# Editing a minibinder against a Roseivirga protein

The target is a Secretin/TonB short N-terminal domain-containing protein from Roseivirga.

Target sequence: MFFTQEKTDYLSKEVTISFSDMPVKDALRKLEGELEGLVFVYSPSSFNSDRKINLSFKKVALREVLAEIFKSDDLIFQARRHKVILKPKNPDRF

Starting binder: MRRLIRKLKRLRNRLKRLIKNNPFLLEYYERTGLYTLNEFVAEAEAAIAAGEAGGEEAEEELEDMIEILEFVIKAAEALIKKQ

The two are predicted to dock like this:
Amino acid sequence: MFFTQEKTDYLSKEVTISFSDMPVKDALRKLEGELEGLVFVYSPSSFNSDRKINLSFKKVALREVLAEIFKSDDLIFQARRHKVILKPKNPDRF
Amino acid sequence: MRRLIRKLKRLRNRLKRLIKNNPFLLEYYERTGLYTLNEFVAEAEAAIAAGEAGGEEAEEELEDMIEILEFVIKAAEALIKKQ
């Protein structure tokens, strides 16, 4: 019997989701609810998590969803098992 | 494998000290609503235990957890500096 731990690339998973006048922190929480097991890791100082967004996606990979949400925040996204890390491209930006 | 375990233990201890010496971190991270720093301590302890038991893919789990803790610690240290 062969058992492998599931290596899940959450950034490639597709979502259908919308955000209406929603703070970014709540949008991230909504994404965590849509993709079972997903946990975002970020520093509260990397972006304004209280800013509100109005976006809609249909069958869009999580990476592209995050790229649109954070298009002005100069972040990179790294998947590590069930965690997706939202990192500043410039580490001095903490 | 033993080297990764030692490194993760050092990072776990450093995070524990940051939390102990800077209690505001717990409240600040809880207000964001996404995670608590104590969850990362617990996950690091689980990865250490798995590595000591020698389970399959323990090395990859240790490497992943090391990277996560290095990020979390660096972010927490930056936040302390701004206080």

All structures and binding effects described here are computed rather than measured.

## Step 1

Binder Tyr29, in helix 2, rests on target Pro44, and loop residue Leu34 on target Tyr42. Tyr29Trp with Leu34Asn: keep or toss?

Keep; predicted binding improves, and this design becomes the incumbent, the best so far. Trp29 covers target Ser43 as well as Pro44, while Asn34 stays against Tyr42 and hydrogen-bonds to its backbone. Either the broader ring or the polar amide could be responsible.

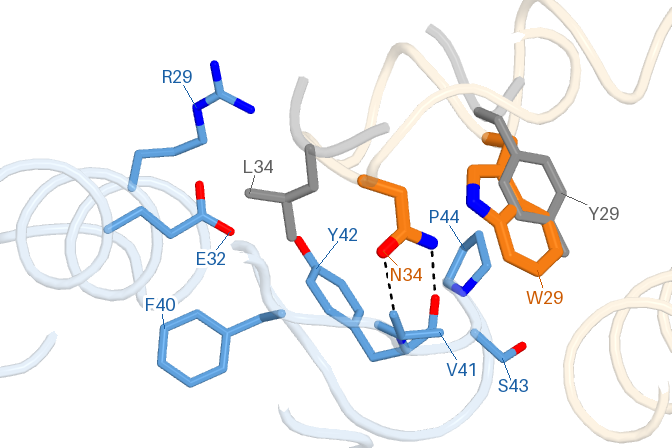
Leu34Asn and Tyr29Trp near target Tyr42, Ser43 and Pro44, with old side chains gray, new ones orange and target residues blue. Throughout, dashed lines are the polar contacts of just the one model drawn; the discussion ignores those that don't recur across predictions.

## Step 2

Binder loop residue Thr36 has no lasting target contact. Would Thr36Ser make the binder hold more firmly?

Yes, more firmly, by prediction, so the edit stays. Ser36 makes no lasting contact either, and two salt bridges disappear elsewhere. The contacts do not explain the gain.

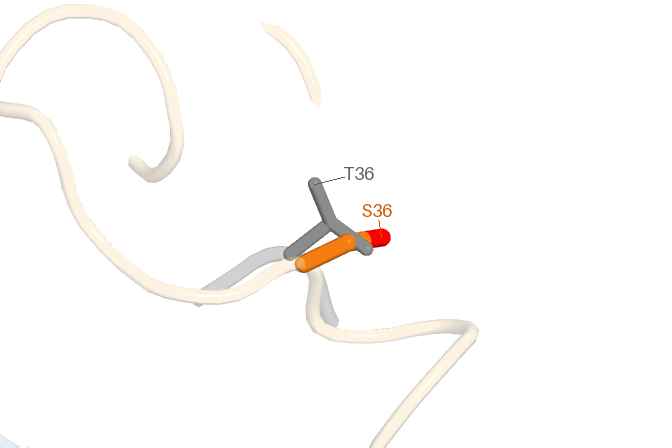
Thr36Ser, with no target residue close enough to draw.

## Step 3

In binder helix 2, Trp29 and Thr32 both lie on target Pro44, and Thr32 makes a backbone hydrogen bond to target Tyr42. Should we expect Trp29Tyr with Thr32Val to boost binding?

No, expect a steep decline; the incumbent stands. Both replacements still touch Pro44, but binder residues 32 and 34 lose their bonds to Tyr42. A smaller ring and a disturbed polar network may both contribute.

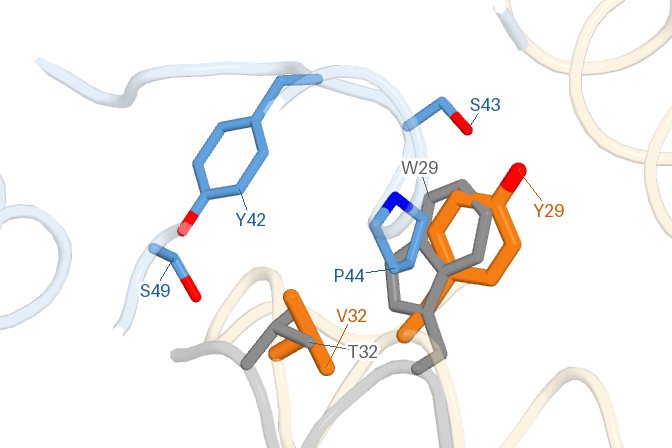
Thr32Val and Trp29Tyr near target Tyr42 and Pro44.

## Step 4

In binder helix 4, Glu67 forms a salt bridge with target Arg80, and Leu79 leans on target Pro44. What is the verdict on Glu67Val with Leu79Asn?

Favorable: stronger predicted binding, and both edits carry forward. Val67 lies against Arg80, which now pairs with binder Asp64, plausibly making up for the lost charge. Asn79 hydrogen-bonds to target Ser43 and Ser45, whose hydroxyls suit an amide.

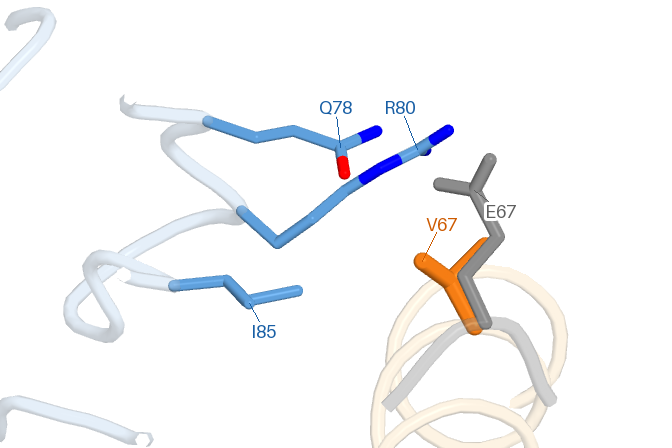
Glu67Val beside target Gln78, Arg80 and Ile85.

## Step 5

Also in helix 4, Glu60 pairs with target Lys7, and Val72 grazes target Val41. Glu60Val with Val72Phe: gain, loss or wash?

A predicted loss, so neither stays. Val60 gives up the salt bridge, and Phe72 presses against Val41. Step 2 improved despite losing that bridge, so crowding by the ring is a reasonable suspect.

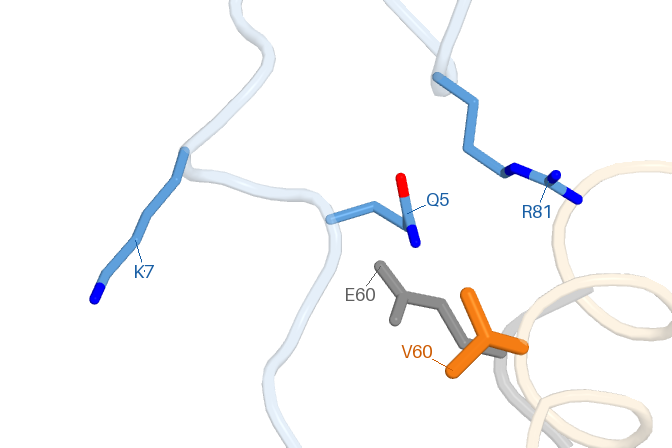
Glu60Val near target Gln5, Lys7 and Arg81.

## Step 6

Binder loop residue Gly33 only brushes the target, while Lys82, in helix 4, hydrogen-bonds to target Ser45 and the Phe94 backbone. Gly33Thr with Lys82Arg: keep or toss?

Keep; modelled binding improves, giving a new incumbent. Thr33 settles against target Tyr42 and Pro44, and binder Asn34 shifts toward target Lys25 and Arg29. Arg82 retains both bonds and adds the target's Asp92 backbone, probably because its guanidinium can serve several partners.

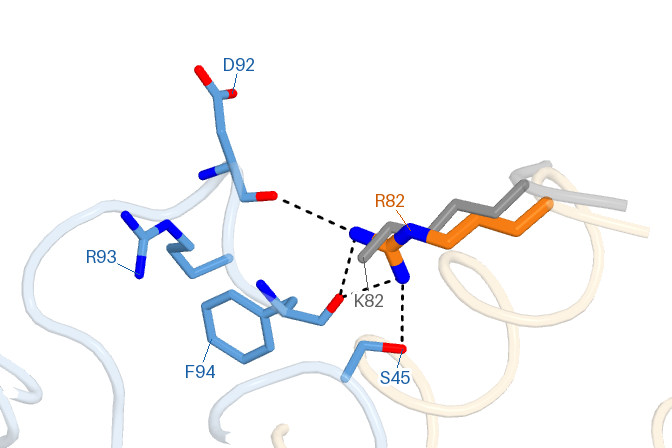
Lys82Arg near target Ser45, Asp92 and Phe94.

## Step 7

Binder Glu60 pairs with target Lys7, and Asn79 bonds to target Ser43 and Ser45. Would Glu60Gln with Asn79Ile tighten the hold?

No, the predicted hold is about as firm as before, and the incumbent remains. Gln60 loses the bridge, and Ile79 trades hydrogen bonds for contact with target Pro44. Unless the effects cancel, neither polar interaction is essential.

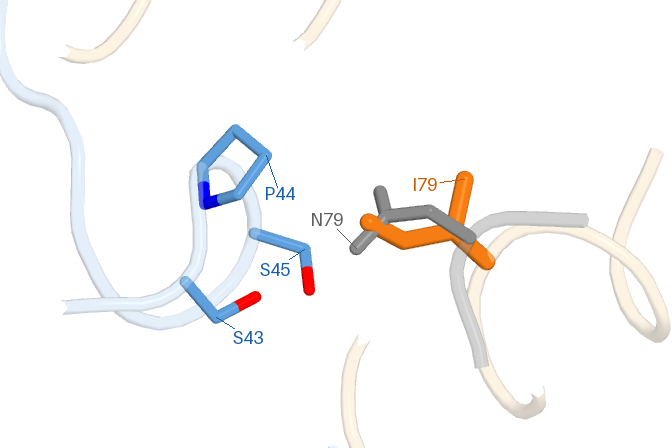
Asn79Ile beside target Ser43, Pro44 and Ser45.

## Step 8

Phe71, in binder helix 4, nestles among target Val41, Tyr42, Ile85, Lys87 and Phe94; Arg82 bonds to target Ser45, Asp92 and Phe94. Should we expect a boost from Phe71Asn with Arg82Lys?

No, expect a sharp decline; both are discarded. Asn71 reaches only Ile85, and Lys82 lets go of Asp92. A small polar group probably leaves this largely hydrophobic patch uncovered.

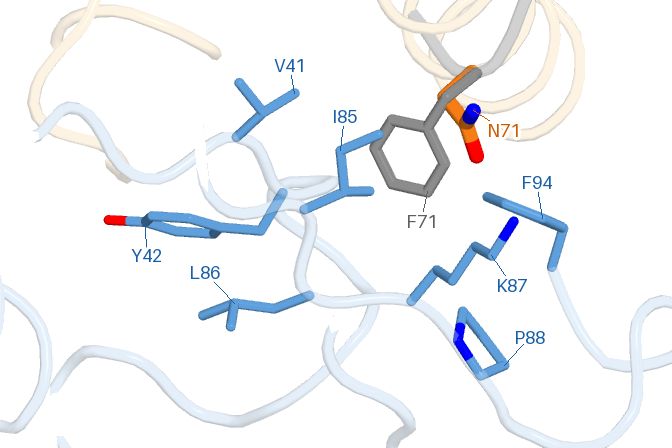
Phe71Asn among target Val41, Tyr42, Ile85, Lys87 and Phe94.

## Step 9

Binder loop residue Glu57 has no steady partner, whereas Phe71 spans that same patch. What is the verdict on Glu57Arg with Phe71Leu?

Unfavorable: much weaker predicted binding, so the incumbent holds. Leu71 misses target Val41 and Tyr42, suggesting that hydrophobicity without reach is insufficient. Arg57 also brings positive charge near target Arg81, so repulsion may add to the loss.

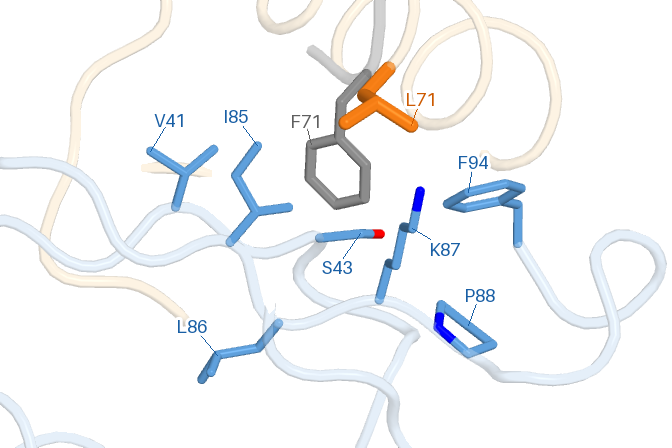
Phe71Leu near target Val41, Ile85, Lys87 and Phe94.

## Step 10

Binder Thr33 touches target Tyr42 and Pro44, and Ile68, in helix 4, touches target Lys83 and Ile85. Thr33Ile with Ile68Met: gain, loss or wash?

A large predicted loss, and both are dropped. Met68 adds contact with target Arg80, but Ile33 loses Pro44, and binder Asn34 leaves target Lys25. The loop may lack room for isoleucine, though the flexible methionine could also be costly.

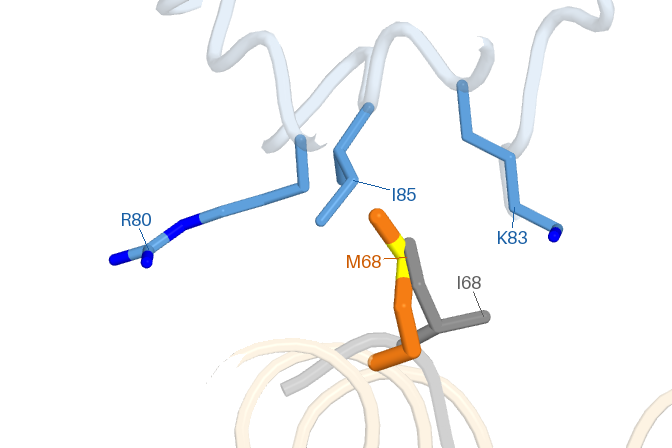
Ile68Met beside target Arg80, Lys83 and Ile85.

## Step 11

Binder Glu57 lacks a steady contact, and Val67 rests on target Arg80. Glu57Leu with Val67Ile: keep or toss?

Either; predicted binding hardly moves, so the incumbent stays. Leu57 finds no partner, and Ile67 sits on Arg80 as valine does. One extra carbon apparently fits there.

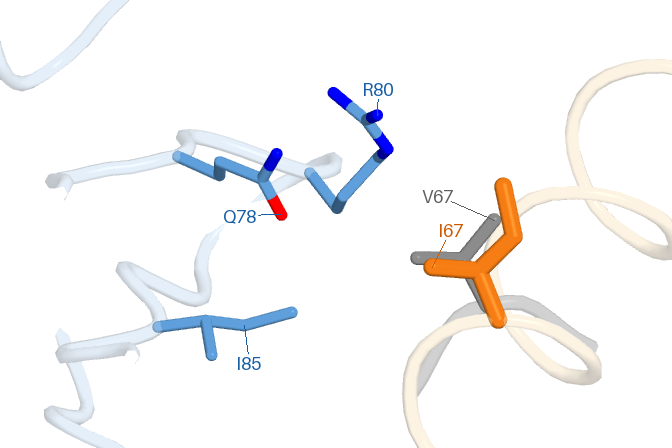
Val67Ile beside target Gln78, Arg80 and Ile85.

## Step 12

In binder helix 4, Phe71 fills its patch and Lys74 lies along target Phe94. Would Phe71Met with Lys74Ile give a firmer hold?

No, a far looser one is predicted, and neither is kept. Ile74 still meets Phe94, but Met71 misses target Tyr42 and Lys87. Although never made alone, all three Phe71 replacements accompany large losses, pointing to a need for the broad, rigid ring.

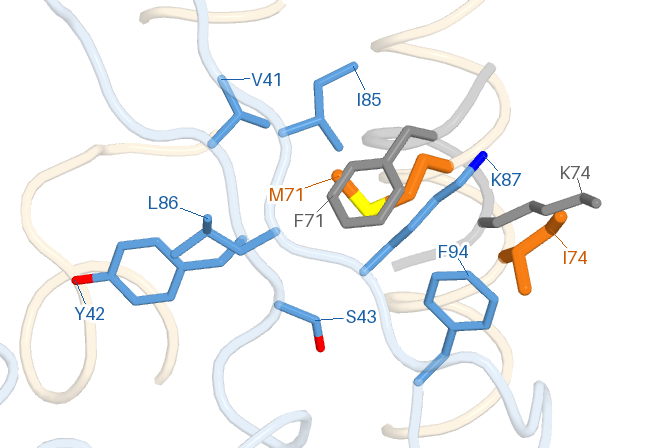
Phe71Met and Lys74Ile near target Val41, Ile85, Lys87 and Phe94.

## Step 13

Arg31, in binder helix 2, skims target Lys25, and Val67 rests on target Arg80. Should we expect Arg31Tyr with Val67Phe to boost binding?

No, expect a large drop; the incumbent stands. Tyr31 gains a backbone hydrogen bond with Lys25, and Phe67 extends to target Ile85, but binder Asp64 loses its salt bridge to Arg80. The bulky ring may disrupt that pairing.

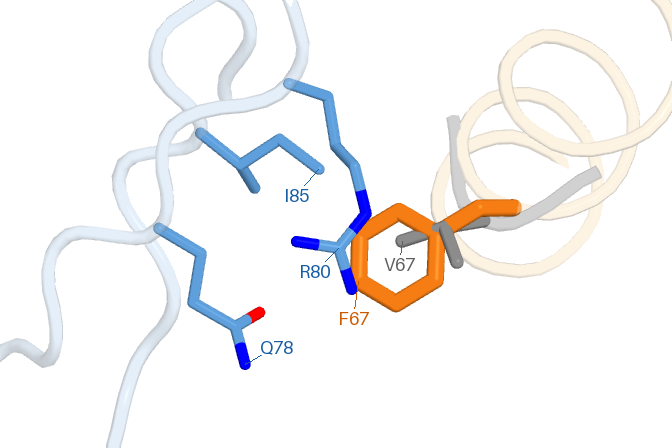
Val67Phe beside target Gln78, Arg80 and Ile85.

## Step 14

Tyr28, in binder helix 2, touches target Pro44, and Asn79 bonds to target Ser43 and Ser45. What is the verdict on Tyr28Val with Asn79His?

Indifferent: no real predicted change, and neither is adopted. Val28 still reaches Pro44, while His79 makes no lasting contact. As in step 7, the bonds from position 79 seem dispensable.

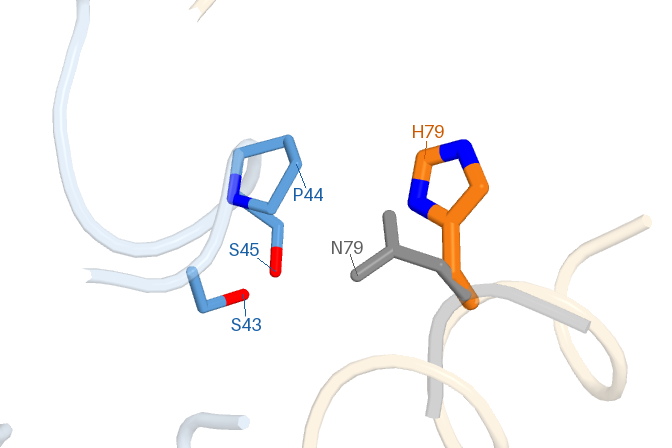
Asn79His near target Ser43, Pro44 and Ser45.

## Step 15

Binder Ile68 sits against Lys83 and Ile85 on a target strand. Ile68Asp: gain, loss or wash?

A predicted loss, so isoleucine stays. Asp68 forms a salt bridge with Lys83 but abandons Ile85. The ion pair probably cannot repay the lost hydrophobic contact and the cost of stripping water from a carboxylate.

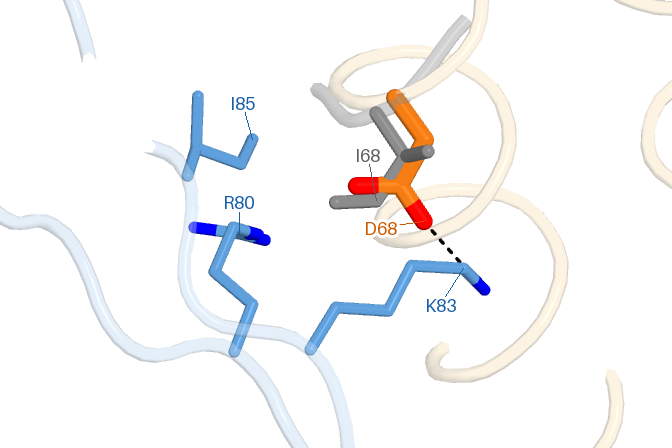
Ile68Asp beside target Arg80, Lys83 and Ile85.

## Step 16

Glu30, in binder helix 2, just reaches target Lys25, and Glu57 has no steady partner. Glu30Asp with Glu57Phe: keep or toss?

Either; computed binding is essentially unaffected, and the incumbent remains. Asp30 only grazes Lys25, and Phe57 only grazes target Phe2. Both positions appear peripheral.

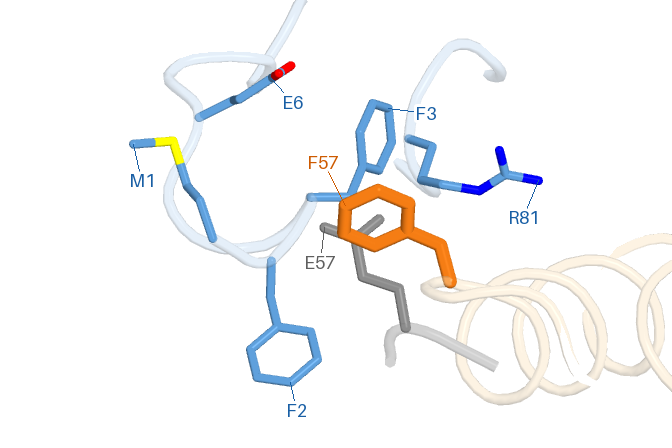
Glu57Phe near target Phe2, Phe3 and Arg81.

## Step 17

Binder Thr33 touches target Tyr42 and Pro44, and Ala78, in helix 4, touches target Phe94. Would Thr33Tyr with Ala78Phe hold the target more firmly?

No, much less firmly, by prediction; both are rejected. Tyr33 bonds to the Tyr42 backbone, and Phe78 adds target Ser45. Yet, as in step 10, position 33 loses Pro44 and binder Asn34 loses target Lys25, again suggesting that bulk displaces the loop. Phe78 may also crowd its site.

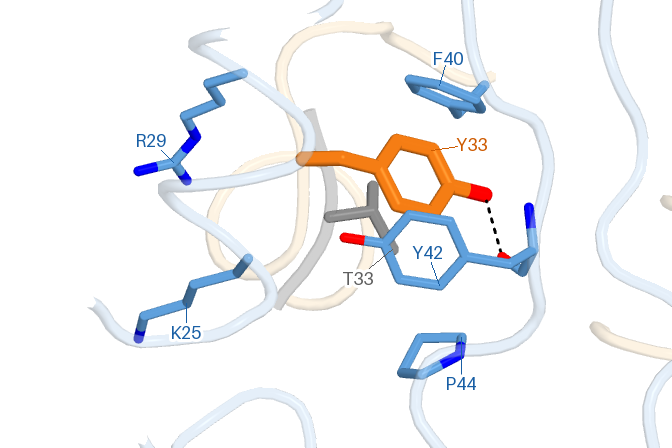
Thr33Tyr near target Lys25, Arg29, Tyr42 and Pro44.

## Step 18

Binder Thr32 rests on target Pro44, and Glu43, in helix 3, forms a salt bridge with target Lys83. Should we expect a boost from Thr32His with Glu43Leu?

Yes, a boost is predicted, and both edits stay. His32 keeps Pro44 and adds hydrogen bonds to target Asp50 and, through backbone, Ser49, while Leu43 scarcely meets Lys83. Histidine's polar ring plausibly suits this loop, although neither edit is isolated.

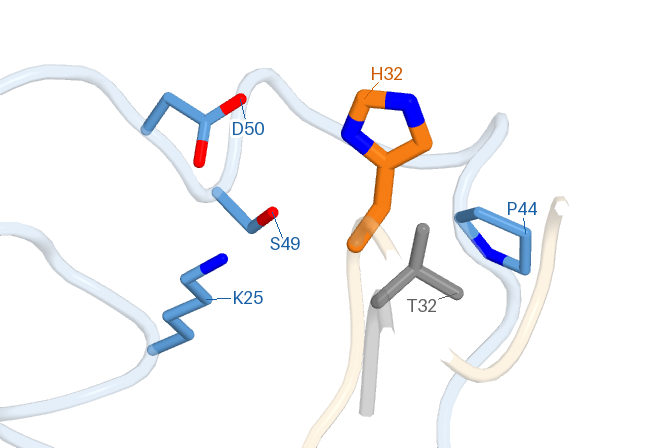
Thr32His near target Pro44, Ser49 and Asp50.

## What the predictions favor

The best design combines the edits from steps 1, 2, 4, 6 and 18. It is predicted to bind far better than the starting design, with a confidently modelled interface.

Final binder: MRRLIRKLKRLRNRLKRLIKNNPFLLEYWERHTNYSLNEFVALAEAAIAAGEAGGEEAEEELEDMIVILEFVIKAAEANIKRQ

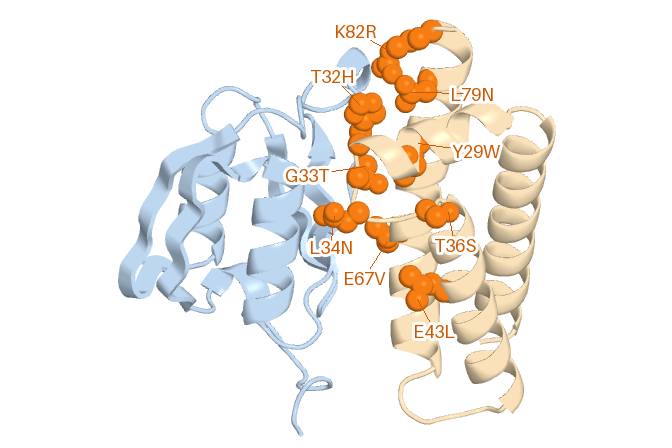
The final complex, with the target pale blue, the binder pale orange and side chains that differ from the start as orange spheres.

The predictions favor a hydrophobic center on binder helix 4: Phe71 spanning target Val41, Tyr42, Ile85, Lys87 and Phe94, with a branched nonpolar Ile68 beside it. Valine or isoleucine suits position 67, leaving binder Asp64 to pair with target Arg80.

Around the target's Tyr42–Ser45 loop, the favored binder has a broad Trp29, a hydrogen-bonding His32, a compact Thr33 and a polar Asn34. Arg82 ties that loop to the backbone near the target's end. These residues arrive in paired edits, so their individual shares remain uncertain. Ser36 helps without an evident contact, while binder positions 28, 30, 57 and 79 appear fairly tolerant.

The predictions argue against replacing the ring at 71 or putting an acid at 68 and, less certainly, against bulk at 33, 67, 72 and 78 or positive charge near target Arg81. On this surface, a close fit appears to matter more than an extra salt bridge.